# Designing a nanobody against Acfer_1421

The site on Acfer_1421, a putative bacterial regulatory protein, posed a mixed chemical problem. Its isoleucine-rich strand and neighbouring helices placed greasy side chains beside backbone polar groups and charges, so a binder had to cover hydrophobic surface while paying for any polar group it took out of water.

Target sequence: MDIKMINIGFGNMVSGQRVITIIGPDSAPIKRIVQDGRDKGVVIDATYGRRTRAVLIMDSGHIVLSALQPETIANRFATPEDDEDTAAEEKEEPNE

Starting nanobody (VHH): QVQLVESGGGMVQPGGSLRLSCAASGFTISDSILSWVRRAPGKGPEWVSTITDDGDDTNYADSVKGRFTISRDNAKNTLYLQMNSLKPEDTALYYCAAVLGPDYPTHWGQGTQVTVSS

This is the structural model for those sequences.
Amino acid sequence: MDIKMINIGFGNMVSGQRVITIIGPDSAPIKRIVQDGRDKGVVIDATYGRRTRAVLIMDSGHIVLSALQPETIANRFATPEDDEDTAAEEKEEPNE
Amino acid sequence: QVQLVESGGGMVQPGGSLRLSCAASGFTISDSILSWVRRAPGKGPEWVSTITDDGDDTNYADSVKGRFTISRDNAKNTLYLQMNSLKPEDTALYYCAAVLGPDYPTHWGQGTQVTVSS
């Protein structure tokens, strides 16, 4: 069984097989879950100080924050993992 | 006591449609973020779709966008996945998962089999 690693920005990788949830950060329930996760020490902030655009919930219960849009991360489940590019040039939407 | 039970799977020809259901008991889905995750033969789990507990936001893996629609009926305590334009690549065991927050383990169903073949 191949393990697919998904780049969620800034060289941060998650195992695609352990992801349960990929969703935007804006709903009140998601904000509450993220804050509760901060209080319990299970949030992994992978935004590198940029605006959070996606929340990933892992099968371990960890909550991962990414500056990539949920749709960008979702697309990476469909891309071939062979010779996966870890290059920074496509890690997030260009908004600069 | 917490239970998720998927149903609605079956065998269908390419281009066909199926509607999966995930009925929850022992908790109310209005308190949870719900996802579908599938496991194809010989492969590991693959995230398919997520819907927020109020239903206002959804997300889909790129491989199913435009063909699958996640929805929920909080009054019936049930999650749905409408699958249209099915392809052989969609053949998998489909699980629902409920995330209530960091104080609770993720709840999983037993899965329902979807087989797409001629």

All structures and outcomes here were computed, and none was measured. Residues are numbered sequentially along each chain, not by an antibody scheme. Each variant was made from, and compared with, the baseline, the best design up to that point.

## The CDR3 and CDR2 loops

G101A added a methyl group to a CDR3 glycine that only grazed target I33. The predicted binding outcome, against the baseline, was a loss. The alanine rested on target I33, but binder P102 lost contact with target K40, suggesting that the loop needed glycine's conformational freedom.

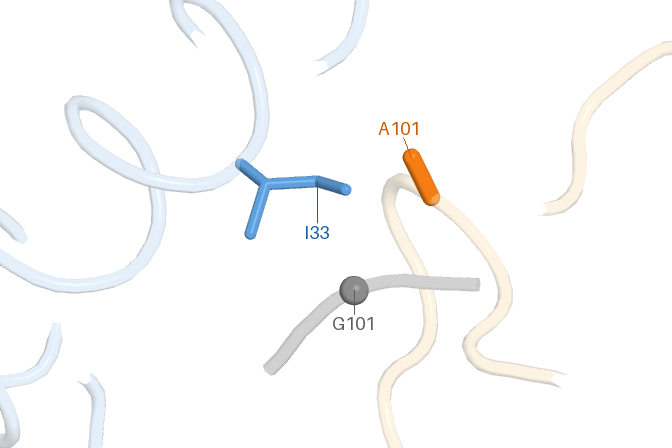
G101A beside target I33, with the old residue in gray, the new side chain in orange and the target in blue. These views use one predicted model apiece and draw its polar contacts as dashes; some don't hold up in repeat predictions, and the text doesn't count them.

D57E lengthened an acidic CDR2 side chain that lay against target I23. It was worth a look because it improved predicted binding, and it joined the baseline. The glutamate kept that contact and hydrogen-bonded to the backbone of target G24. Its extra reach apparently outweighed the loss of binder N59's contacts with target P70.

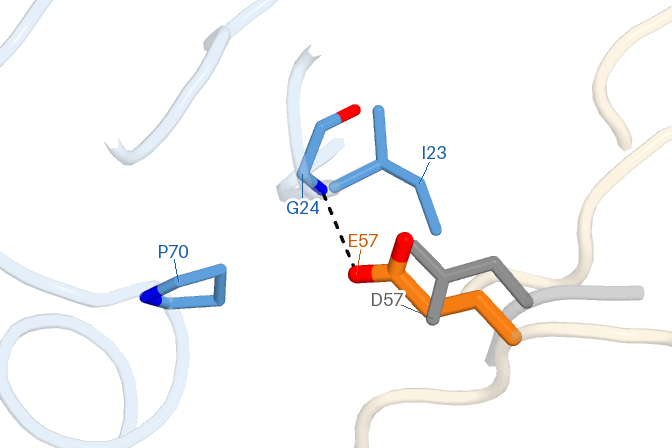
D57E with target I23, G24 and P70.

D56S removed the neighbouring CDR2 charge, which had no lasting contact with the target. Predicted affinity came out about flat, and the replacement was not kept. The serine found no partner either, probably because this position lay outside the interface.

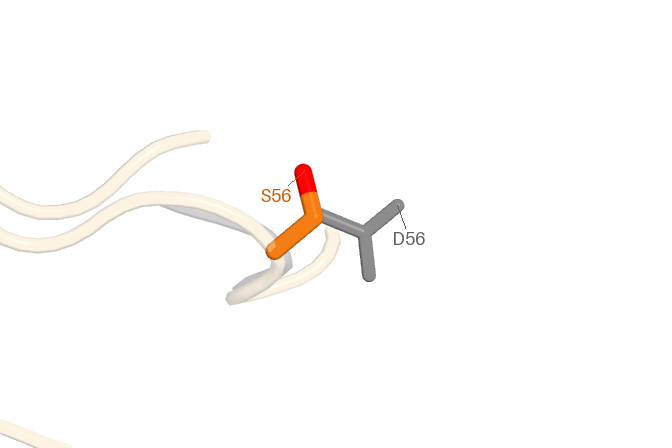
D56S, with no target residue near enough to draw.

D103G removed a CDR3 carboxylate that formed a salt bridge with target K40 but also sat near the like charge of target D36. Relative to the baseline, the computed outcome was a loss. The glycine made a backbone hydrogen bond with target G61, and some packing appeared elsewhere, but both the salt bridge and binder P102's contact with K40 disappeared. Releasing that lysine may have been the cost in this background.

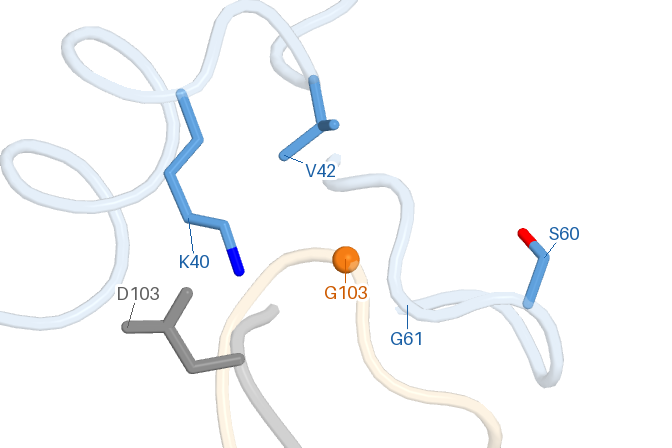
D103G with target K40, V42, S60 and G61, the old binder laid onto the new pose.

## Along the target strand and its flanks

T50F put an aromatic ring in place of a CDR2 threonine that touched target T21 and I23 and hydrogen-bonded to the backbone of target I22. It was notable for severely impairing predicted binding. No reliable binding pose emerged. The ring was probably too large for this spot, and it could not replace the hydroxyl's hydrogen bond.

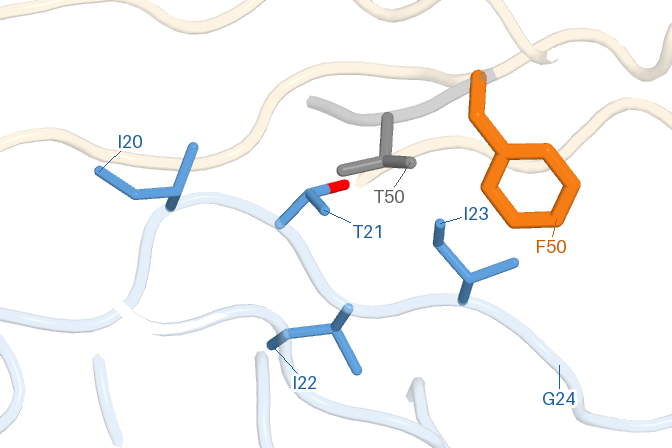
T50F with the target stretch from I20 to G24.

S35E replaced a CDR1 serine that sat against target I20 and hydrogen-bonded to both its backbone and target T21. Predicted affinity went sharply down, and the variant could not be placed with confidence. A long, charged side chain likely could not be buried where a small hydroxyl had fitted.

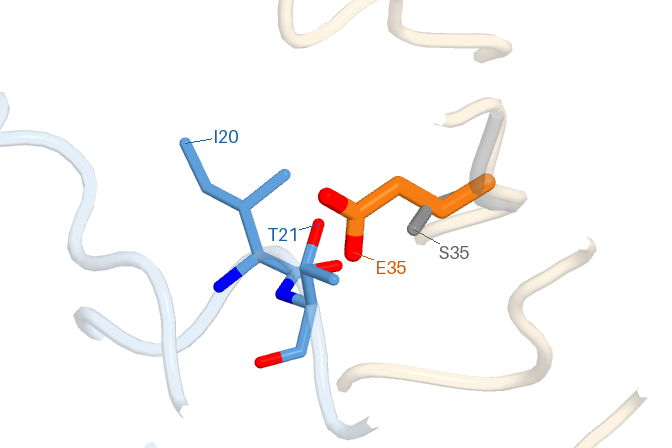
S35E with target I20 and T21, the variant laid onto the earlier design's pose.

D53L made a CDR2 residue that touched target P29 hydrophobic. The modelled binding outcome was a large loss against the baseline. Leucine still met P29, and packing was gained on target I33 and K40, but binder T50 lost its hydrogen bond to target I22. That may have contributed, though the contacts hardly explained so large a drop.

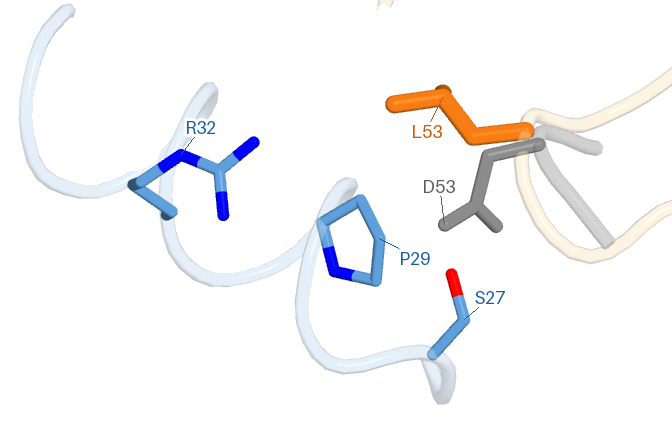
D53L with target S27, P29 and R32.

N59Y replaced a CDR2 asparagine that hydrogen-bonded to the backbone of target I22. The variant was informative because it weakened predicted binding. Tyrosine lay against target I23 and P70 and bonded to the backbone of target G24, while binder E57 lost its hold on I23 and G24. The bonds from binder positions 50 and 59 to I22 also vanished, so the ring seemingly displaced more than it supplied.

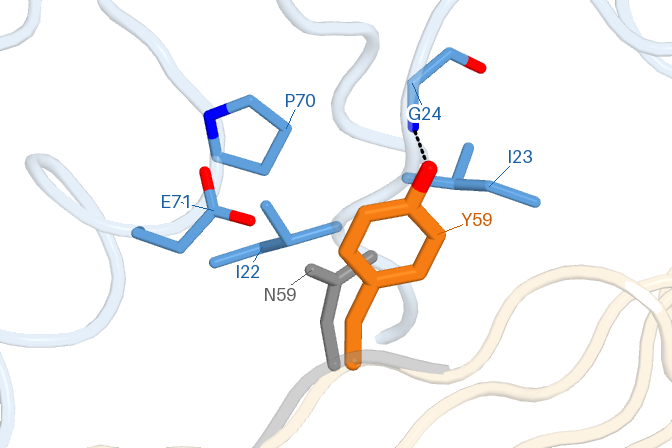
N59Y with target I22, I23, G24, P70 and E71.

## The sides of CDR3

L100E put a charge in place of a leucine that lightly brushed target R32 and I33. Computed affinity fell steeply, and no dependable pose was found. The nearby arginine apparently offered too little to compensate for the replacement.

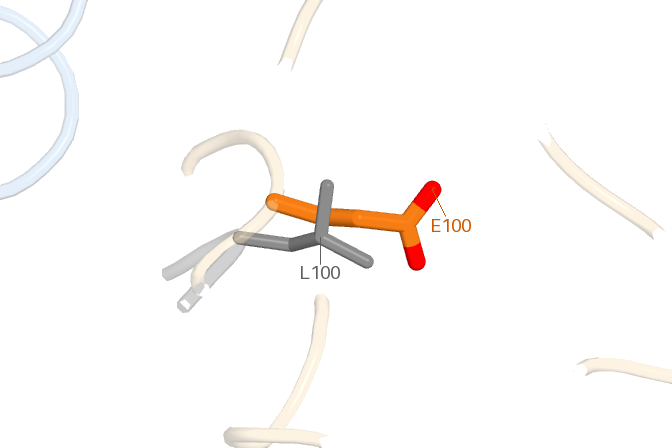
L100E, with no target residue close enough to appear.

L100D tried a shorter acid in place of the same lightly engaged leucine. The predicted outcome, compared with the baseline, was a loss. Aspartate made no persistent target contact, and binder P102 came away from target G37 and K40. Together, the two acids suggested that leucine helped position the loop despite touching little itself.

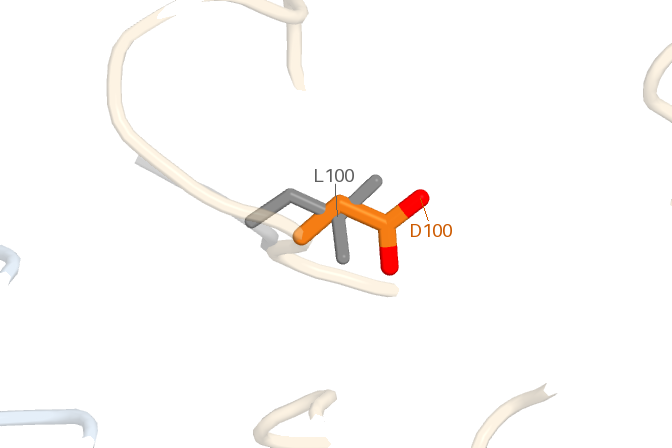
L100D, shown without any target residue in range.

T106I replaced a threonine that rested on target I20 with a larger, nonpolar side chain. It deserved attention because it strengthened predicted binding, and it was carried forward alongside D57E. Isoleucine kept the I20 contact and also reached target D59. It probably covered more surface while preserving threonine's branched shape.

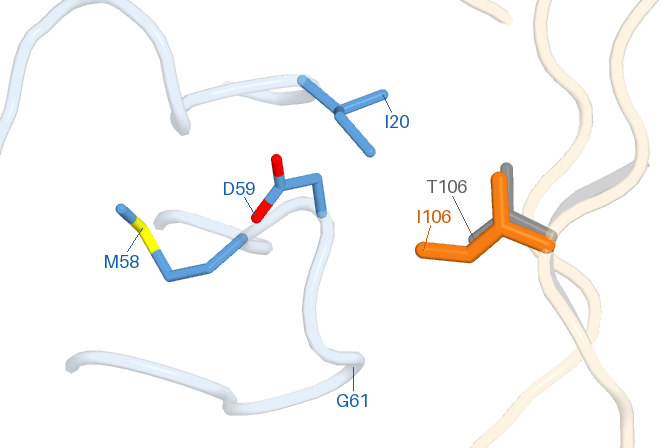
T106I with target I20, M58, D59 and G61.

## The CDR2 rim and the CDR3 tip

E57F exchanged the glutamate that touched target I23 and bonded to the backbone of target G24 for an aromatic residue. Predicted affinity went down. Phenylalanine still met I23, and contacts returned between binder N59 and target P70 and between binder T52 and target S27. These apparently did not make up for the missing G24 hydrogen bond.

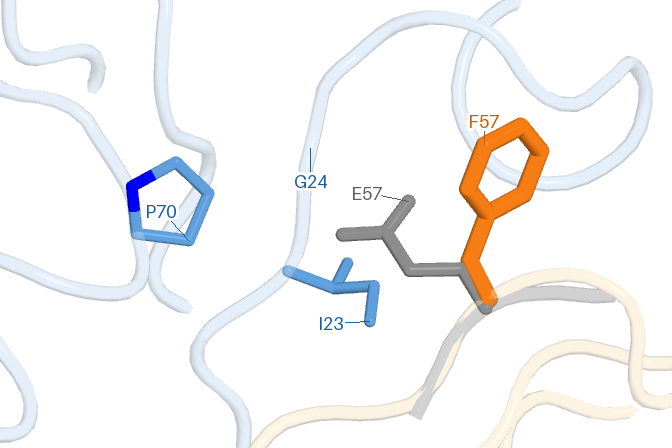
E57F with target I23, G24 and P70.

D53H put an imidazole where aspartate lay against target P29. The predicted binding outcome was a gain over the baseline, and the replacement was kept. Histidine stayed on P29, and binder I33 gained contacts with target T21 and I33. Binder K65 lost a hydrogen bond to target N75, and binder P102 left target I33. A compact polar ring may have seated the neighbouring CDR1 better, although the contacts did not settle the reason.

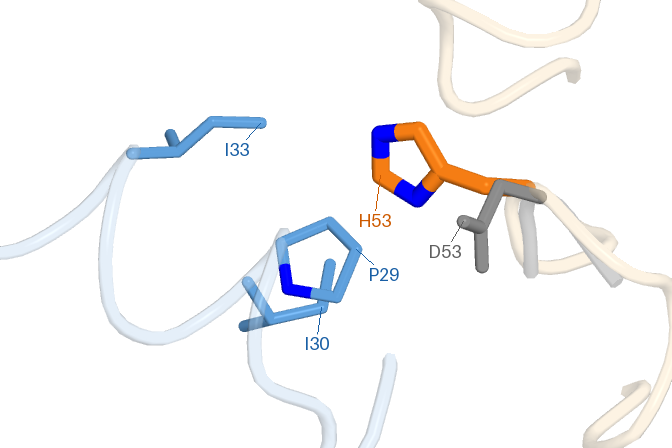
D53H with target P29, I30 and I33.

P102E replaced the CDR3 proline that nestled against target D36, G37 and K40. It stood out for greatly impairing predicted binding. Glutamate held no stable target contact, and binder I33 lost its contacts with target T21 and I33. Proline's rigidity probably shaped the loop tip, and target D36 may also have repelled the new acid.

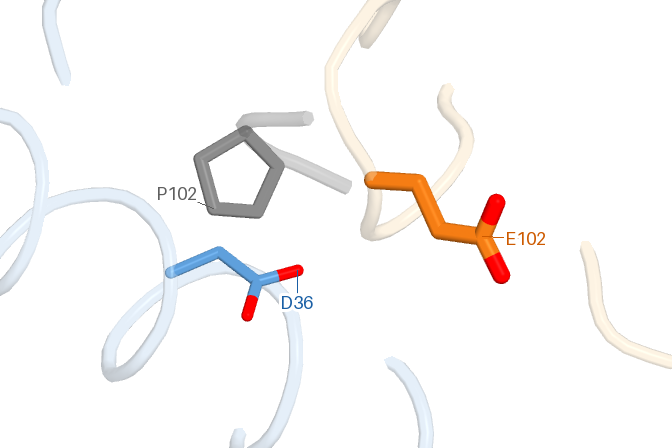
P102E with target D36, the old binder laid onto the new pose.

E57I put a branched hydrocarbon in place of the glutamate that engaged target I23 and G24. Modelled affinity dropped. Isoleucine touched I23 and binder N59 regained target P70, but the G24 bond was gone, as were binder T50's bond to target I22 and binder I33's contact with target T21. As with phenylalanine, packing seemed a poor substitute for a polar tip.

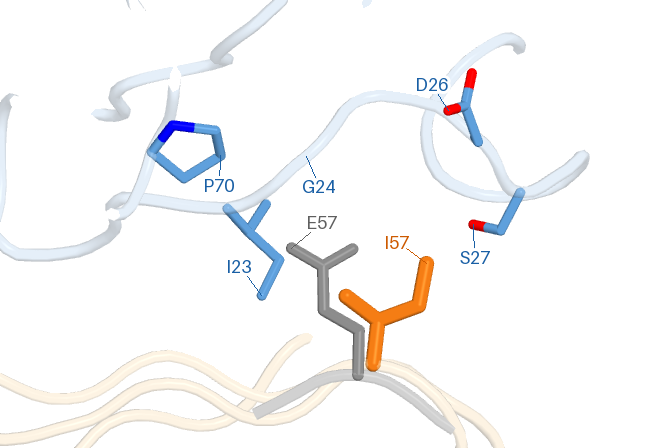
E57I with target I23, G24, D26, S27 and P70.

H53Y enlarged the ring that leaned on target P29. With the baseline as the comparison, the computed outcome was a loss. Tyrosine kept the proline contact, but binder I33 parted from target I33 and binder T50 lost its bond to target I22. Leucine here had cost the same bond, hinting that this position influenced how CDR2 met the strand.

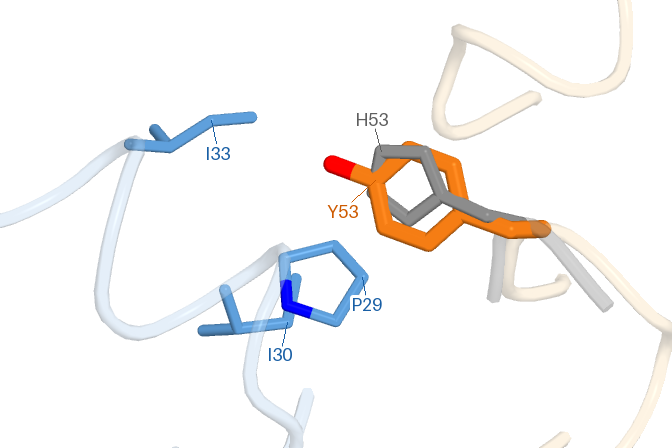
H53Y with target P29, I30 and I33.

D103G, now tried on the baseline carrying D53H/D57E/T106I, again removed the salt bridge to target K40. It was of interest because it left predicted binding about where it was, and it was not adopted. Glycine only skimmed K40, while binder W47 gained a hydrogen bond to the backbone of target I20 and binder P102 gained contact with target I33. P102 also kept its contact with K40 this time, which may explain why the replacement cost less than before.

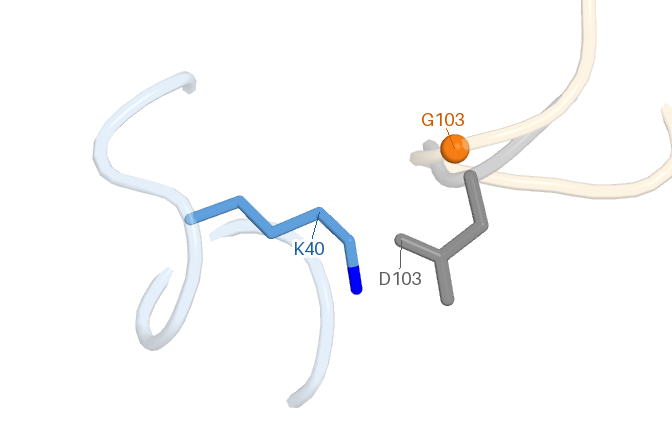
D103G with target K40.

## The whole interface

The best design was D53H/D57E/T106I. It was predicted to bind far better than the starting nanobody, and its interface was modelled with confidence.

Final sequence: QVQLVESGGGMVQPGGSLRLSCAASGFTISDSILSWVRRAPGKGPEWVSTITHDGDETNYADSVKGRFTISRDNAKNTLYLQMNSLKPEDTALYYCAAVLGPDYPIHWGQGTQVTVSS

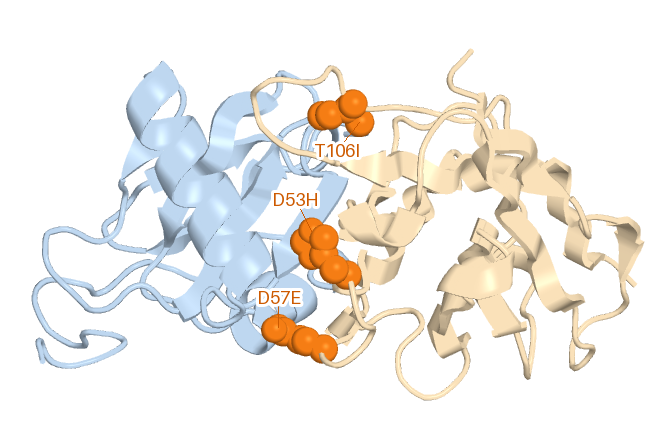
The final complex, with the target in pale blue, the binder in pale orange and the side chains of D53H/D57E/T106I as orange spheres.

The predictions favored a binder that met the target's I20 to G24 stretch with well-fitted polar groups: small hydroxyl side chains at binder positions 35 and 50, asparagine at 59, and a glutamate at 57 long enough to reach the backbone. Hydrophobic packing surrounded these bonds. Binder W47, V99 and W108 supplied much of it but were never varied, and isoleucine was preferred to threonine at 106. Beside target P29, histidine was the best of the residues tried at binder position 53.

In CDR3, the predictions favored keeping G101, L100 and P102, while the value of binder D103's salt bridge depended on the background. They argued against aromatic bulk at binder positions 50 and 59, acids at 35, 100 and 102, nonpolar side chains at 57, and leucine or tyrosine at 53. Added packing was generally a poor trade when it cost hydrogen bonds to the backbone of the target strand.